Designing a minibinder against an AsnC family transcriptional regulator

The target, an AsnC family transcriptional regulator from Gammaproteobacteria: MKDIIQLDSLDKRILNALQKDANLNGIALAEAVSSSPASCWRRIRAMQDAGILNKPVYLVDRIAVNKDIDVICMLKLVSHSELDAISFESFINQQDNIVECYTVSGEWDYLLRIVETDIRSYETFLKKVLLRHPTVAHANSRFALSRIKYTTAIPV

The starting design, a helical minibinder of 93 residues: SDRDERARREFARQLLEQWEEQAEKLEAKREKYREYRRRGPDSGSPEGRRIESQYRRSLREFRIISRIPRAFFKAHGDDEPEDRIEEFRRLFR

Backbone model:
Amino acid sequence: MKDIIQLDSLDKRILNALQKDANLNGIALAEAVSSSPASCWRRIRAMQDAGILNKPVYLVDRIAVNKDIDVICMLKLVSHSELDAISFESFINQQDNIVECYTVSGEWDYLLRIVETDIRSYETFLKKVLLRHPTVAHANSRFALSRIKYTTAIPV
Amino acid sequence: SDRDERARREFARQLLEQWEEQAEKLEAKREKYREYRRRGPDSGSPEGRRIESQYRRSLREFRIISRIPRAFFKAHGDDEPEDRIEEFRRLFR
């Protein structure tokens, strides 16, 4: 917390409310956080300008749209060169079905989260796309079975 | 191609490993549930509800993972997918 912008109690209440329901606006938000619409708007604008609050998006239920396969894929590159990392990361950013990608410590270089319709589609993506990229040496696919918790909310 | 076939075999190995892991988890939860039932505690106790819930979840997850190797072998034109499933089952031992 001790950053350039210090969040007061009202700022925190606004952030918590909007992370639960970004459709709250005007009077509804002001009532939820015990403030005025004008104050909320100014604070929201300030937090957006500071990069604290990003643009809102809707969330989609992957099962409802037939994305039944949810894979955590650990991946190792052929080399640790900066050129290979740049090439791989550019390639990853082009793949819509890769919904998260992190560099990780340890034996593996990257962690990917990949969603697909079914196992055949995932195998095709793995074999014909991911493993075909020249920077990729190994991939280990772990299937997510039960989704116990998923939230984009950051408690403040 | 040789690259595609190596990738397919490695993926199959990963599926078998994950299926075996889930079978081992299920068997452990099933045994704990059976042991709890033999002692005679009612199903309403907090401990009993936790043990049954863990078993039921493990059973659901095993059912999910079990469908994946079957679909995989069928997609690759395996005439006898049940034989491949039986190979998976032997890995439980």

The site has a helical side and an extended side. On the helical side, the target's I119, Y122 and L126 form a hydrophobic patch with F143 of a neighbouring strand, bordered by the charged R120, E123, K127, K128 and R132. The extended side runs from the target's A139 to I148, offering backbone hydrogen bonds along the strand and the nonpolar L145 in the loop beyond.

The binder's first helix sets F11 on the patch, while its Q14 and Q18 hydrogen-bond to the strand. Its second helix reaches from the target's I148 to R120. All structures and outcomes here come from computational prediction, and none is measured. Each design is made from, and compared with, the best so far, called the parent.

Problem. What happens when the binder takes Q18E, I68M and A75N together?

Solution. The design ranks worse. In the parent, Q18 hydrogen-bonds to the backbone of the target's S141 and F143, I68 rests on the target's I119 and F143, and A75 meets the target's R120. The variant cannot be placed reliably, so its contacts are unknown. Glutamate lacks the amide hydrogens that glutamine can donate to a backbone, a plausible cost, though any of the substitutions could be responsible.

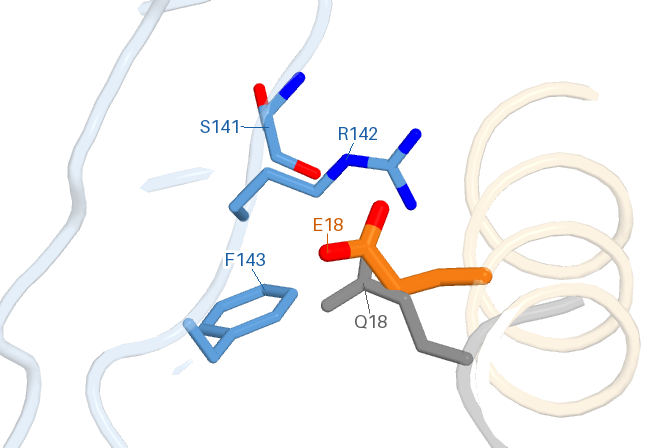
Q18E is shown with the old side chain in gray, the new one in orange, and the target's S141, R142 and F143 in blue. Dashes in these pictures mark polar contacts in a single prediction; a bond that most other predictions lack is treated as absent in the text.

Problem. How does the combination F11T, Q18W and I68Y fare?

Solution. It is predicted to be damaging. The parent's F11 touches the target's I119, Y122, E123, L126 and F143, and a small threonine would probably cover less of that surface. Tryptophan cannot reproduce glutamine's hydrogen bonding, and tyrosine adds bulk at binder position 68. With no dependable model of the complex, these remain guesses.

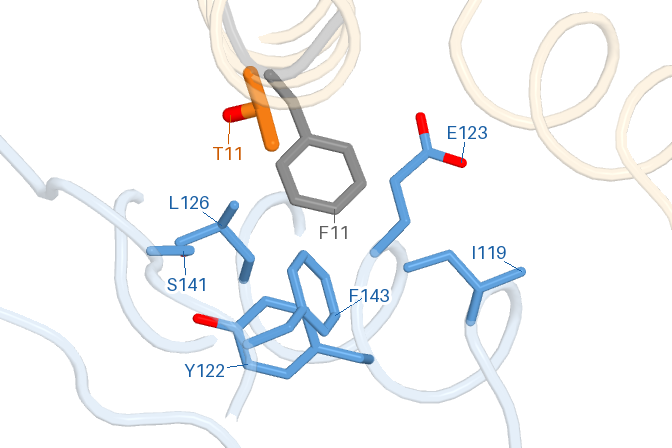
F11T is overlaid on the parent's pose, among target residues including I119, Y122, L126 and F143.

Problem. Suppose the first helix carries D4R, A7I and F11Y. What follows?

Solution. This ranks below the parent, and its placement is uncertain. The binder's D4 forms salt bridges with the target's K128 and R132, so an arginine there may be repelled. Isoleucine enlarges the side chain facing the target's K127, and tyrosine brings a hydroxyl to the hydrophobic patch. Their effects cannot be separated.

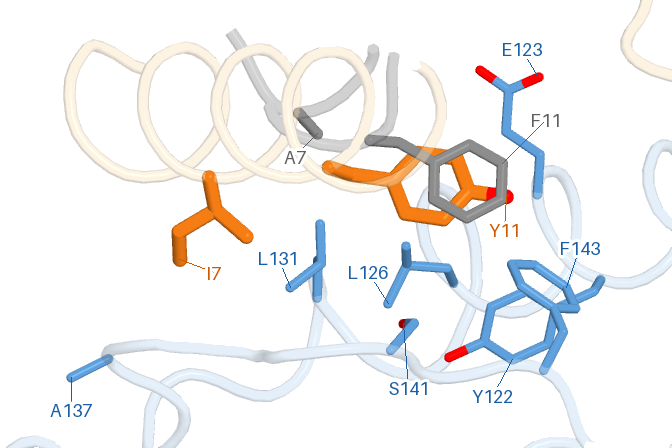
F11Y and A7I appear with target residues including Y122, E123, L126, L131 and F143.

Problem. What does F11Q do by itself?

Solution. The substitution is predicted to be damaging. The phenylalanine's packing gives way to an arrangement too uncertain to read. Because nothing else changes, we can infer that binder position 11 matters, probably because a polar amide is a poor partner for the target's L126 and F143.

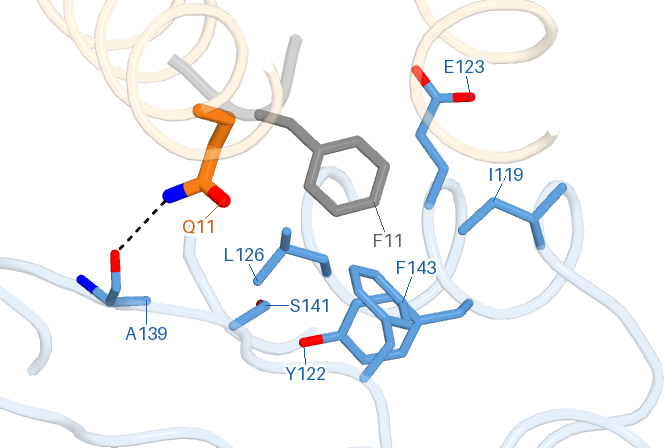
F11Q is drawn beside target residues including I119, Y122, L126 and F143.

Problem. Where do F11T, E21K and F72W leave the design?

Solution. They leave it ranked worse, without a trustworthy pose. Besides shrinking position 11, this design puts a positive charge where the binder's E21 pairs with the target's R142, and a larger ring where the binder's F72 leans on the target's E123. Losing hydrophobic cover would agree with F11Q, but that cause is not isolated here.

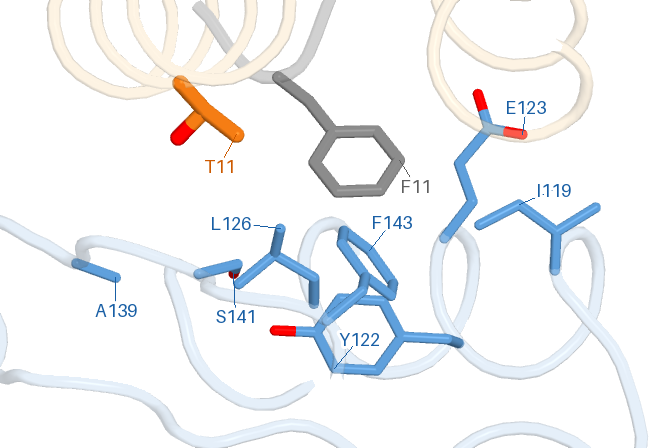
F11T is seen against the target's I119, Y122, E123, L126 and F143.

Problem. What should we expect from A75L with E82D?

Solution. The pair ranks better and is carried forward. Binder position 75, in the second helix, touches the target's R120 both before and after, and leucine may cover more of that arginine's nonpolar stem. Position 82, in the binder's third helix, has no lasting target contact as either acid. Leucine is the easier explanation, although neither substitution is tested alone.

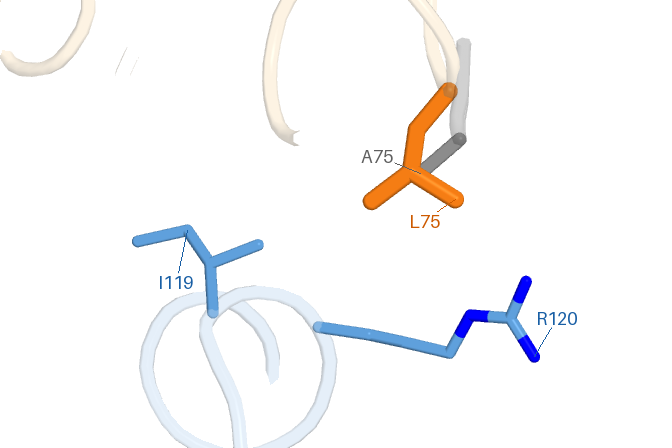
A75L is shown next to the target's I119 and R120.

Problem. How does this parent respond to F11L?

Solution. The substitution is predicted to be advantageous, and it joins the parent. Leucine keeps contact with the target's E123, L126 and F143 while giving up I119 and Y122, so the contacts alone do not explain the gain. Unlike glutamine, threonine or tyrosine, leucine has a wholly nonpolar side chain, and it may settle into the patch more easily than a rigid phenyl ring.

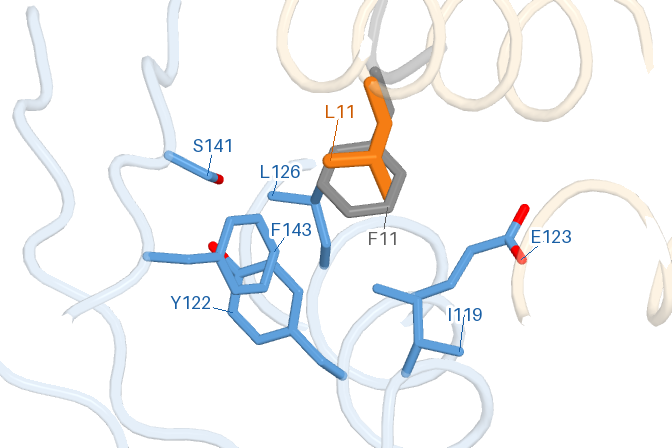
F11L sits among the target's I119, Y122, E123, L126 and F143.

Problem. What comes of A7M, L11I and E61T?

Solution. The design ranks far worse and cannot be positioned with confidence. In the parent, A7 touches the target's K127, L11 occupies the patch, and E61 lies against the target's L145 while hydrogen-bonding to S146. Methionine needs more room than alanine, and threonine may be too short to reach S146. Isoleucine branches closer to the backbone than leucine, so it may fit differently despite being similarly hydrophobic. The blame cannot be apportioned.

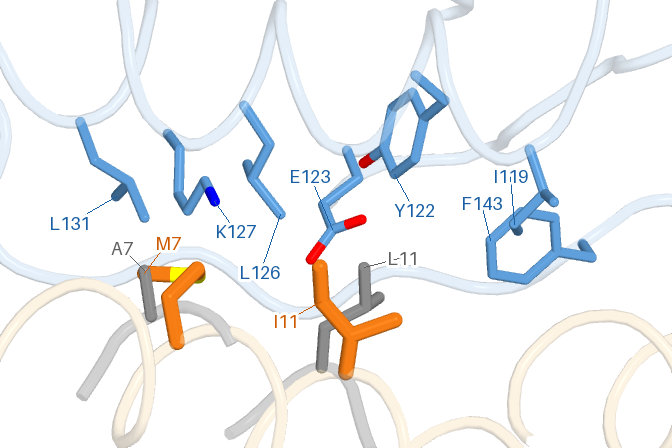
L11I and A7M are drawn with target residues including L126, K127, L131 and F143.

Problem. Consider L15V, R57L and E61V. How do they compare with the parent?

Solution. Together they are predicted to be severely damaging. The binder's V15 still meets the target's F143, but L57 loses the arginine's contact with the target's I148. The binder's V61 only grazes the target's L145 and cannot hydrogen-bond to S146. Elsewhere, the binder's I68 parts from the target's I69. The shorter side chains seem unable to span the gap to the target's loop.

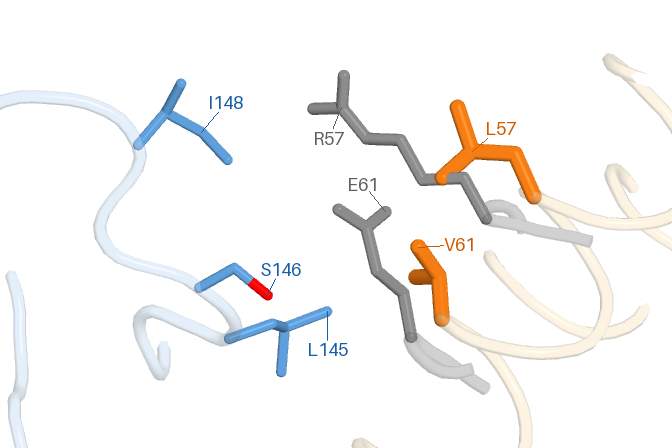
E61V and R57L are shown by the target's L145, S146 and I148.

Problem. What is the effect of K29R, in the first helix?

Solution. The ranking is essentially unchanged, and the parent keeps K29. Neither lysine nor arginine holds a contact with the target here. The binder's Q14 stops packing against the target's N140, at no evident cost.

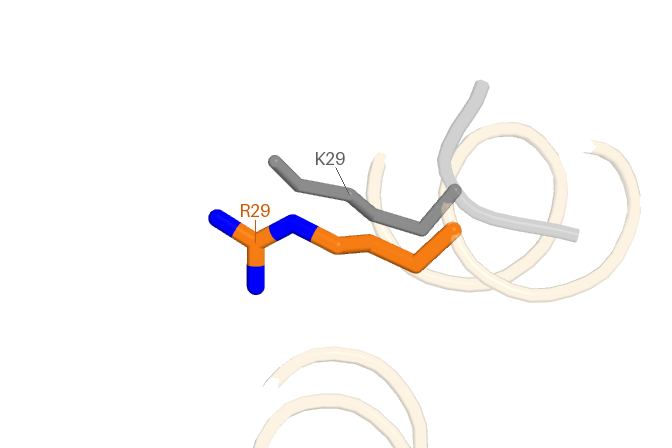
K29R is shown with no target residue near enough to draw.

Problem. How do A7I, R8S and I64L work out?

Solution. This design ranks better and becomes the parent. The binder's I7 keeps alanine's contact with the target's K127 and also reaches L131. Where the binder's R8 only brushes the target's E123 and K127, serine hydrogen-bonds to both. The binder's L64 rests on the target's L145, as isoleucine does. Meanwhile the binder's R3 gains a hydrogen bond to the backbone of the target's L131 and no longer sits near the like-charged R132.

Any of these may contribute. A7I also appears in the lower-ranked design with D4R and F11Y, a reminder that a group's result does not pass to each member.

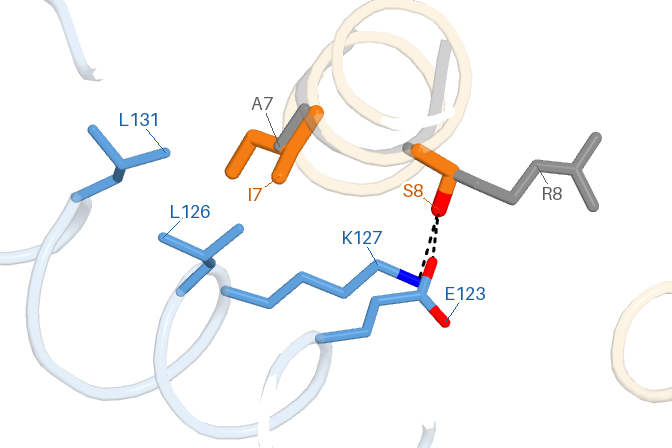
A7I and R8S face the target's E123, L126, K127 and L131.

Problem. What happens with S8E and L75P?

Solution. The result ranks far below the parent. The binder's E8 makes a salt bridge with the target's K127, but it loses serine's hydrogen bond to E123 and sets a negative charge beside that acid. The binder's P75 loses contact with the target's R120, and proline may distort the second helix. Consistent with that, the binder's I65 leaves the target's L145, and its I68 leaves the target's I69 and F143, although its F72 gains contact with E123. The binder's R3 also returns close to the target's R132. Either substitution could be costly.

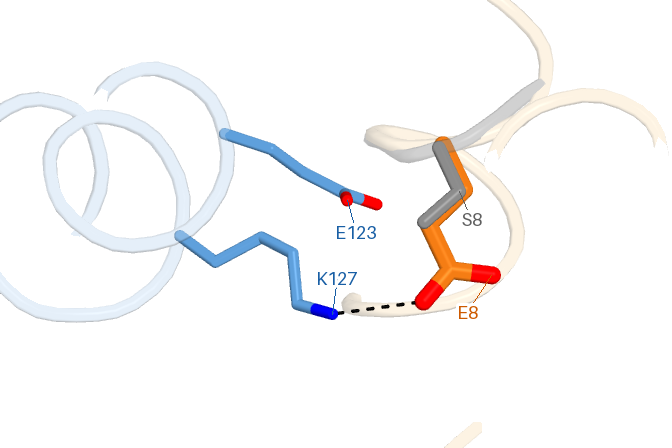
S8E is drawn with the target's E123 and K127.

Problem. How does E21A alone affect the design?

Solution. It is predicted to be tolerated, ranking about level with the parent, which retains E21. The salt bridge to the target's R142 disappears, and alanine makes no replacement contact. That pairing apparently adds little, as is common when water competes for both charges.

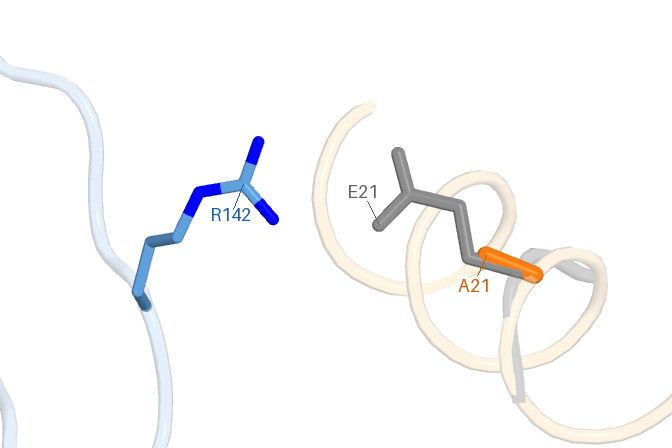
E21A appears opposite the target's R142.

Problem. What do Q22T and F72I bring?

Solution. They bring a worse ranking. The parent's Q22 lies against the target's L145, which threonine scarcely reaches, while binder position 72 touches the target's I119 with either side chain. The binder's H76 loses its hydrogen bond to the target's E123, its Q18 loses one to the S141 backbone, and its I68 leaves I69. New packing of the binder's L11 and Q18, on the target's Y122 and F143 respectively, evidently does not compensate. Reduced reach at either substituted position may be the cause.

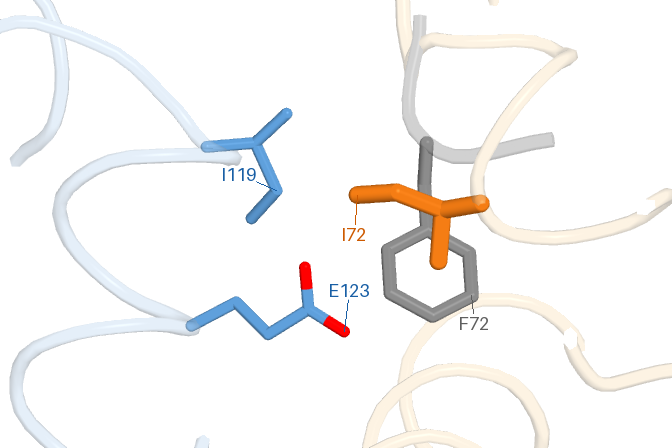
F72I is shown beside the target's I119 and E123.

Problem. What results from Y36A, S43P and P69A?

Solution. The set is predicted to be advantageous and is kept. None of these binder positions has a steady target contact before or after. The binder's L11 gains the target's Y122, and its Q18 trades the S141 hydrogen bond for packing against F143. The same shifts occur in the preceding design, so contacts do not explain the result. Removing a proline from the second helix and placing one in a loop may steady the binder's fold.

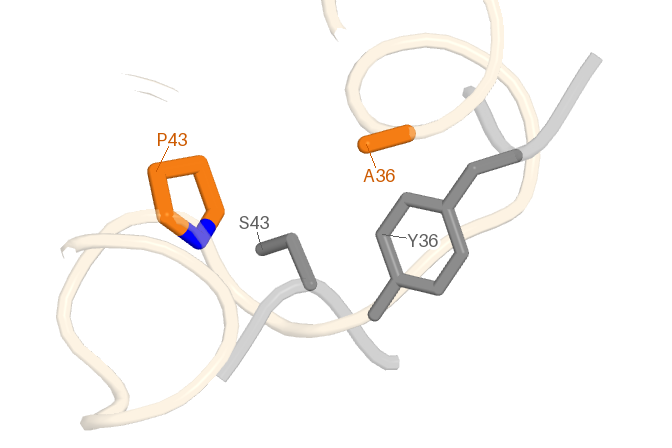
Y36A and S43P are shown with no target residue close enough to include.

This last design is the best overall, ranking far better than the start, with a confidently predicted interface. It carries A7I, R8S, F11L, Y36A, S43P, I64L, P69A, A75L and E82D.

Its sequence: SDRDERISRELARQLLEQWEEQAEKLEAKREKYREARRRGPDPGSPEGRRIESQYRRSLREFRLISRIARAFFKLHGDDEPDDRIEEFRRLFR

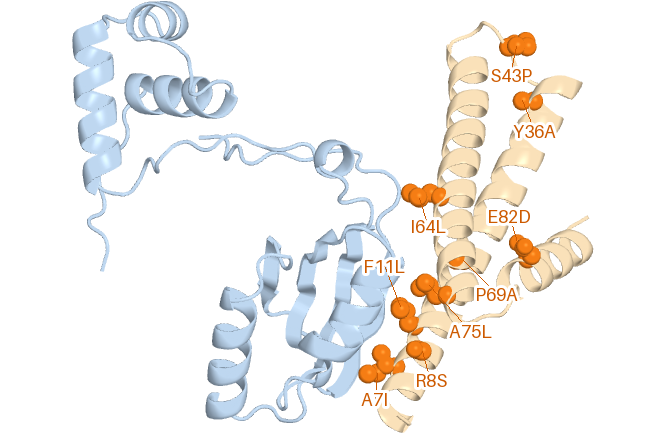
The whole final complex has the target in pale blue and the binder in pale orange, with side chains that differ from the start as orange spheres.

What, then, does this target want? At binder position 11, against the target's L126 and F143, the predictions favor leucine over phenylalanine, and phenylalanine over glutamine. Around it, the best model places the binder's nonpolar I7, L15, L64, I65, I68, F72 and L75. On evidence from grouped substitutions, the predictions also favor a small, neutral hydrogen-bonding residue at position 8, by the target's E123 and K127, and long side chains at 22, 57 and 61 to reach the target's loop. The binder's Q14 and Q18 supply modelled hydrogen bonds to the strand backbone, whereas its E21 salt bridge appears dispensable.

The predictions disfavor polar side chains at position 11. More tentatively, they argue against isoleucine there, like charges facing the target's E123, K128 or R132, shortened side chains opposite its L145 and I148, and proline within the binder's second helix.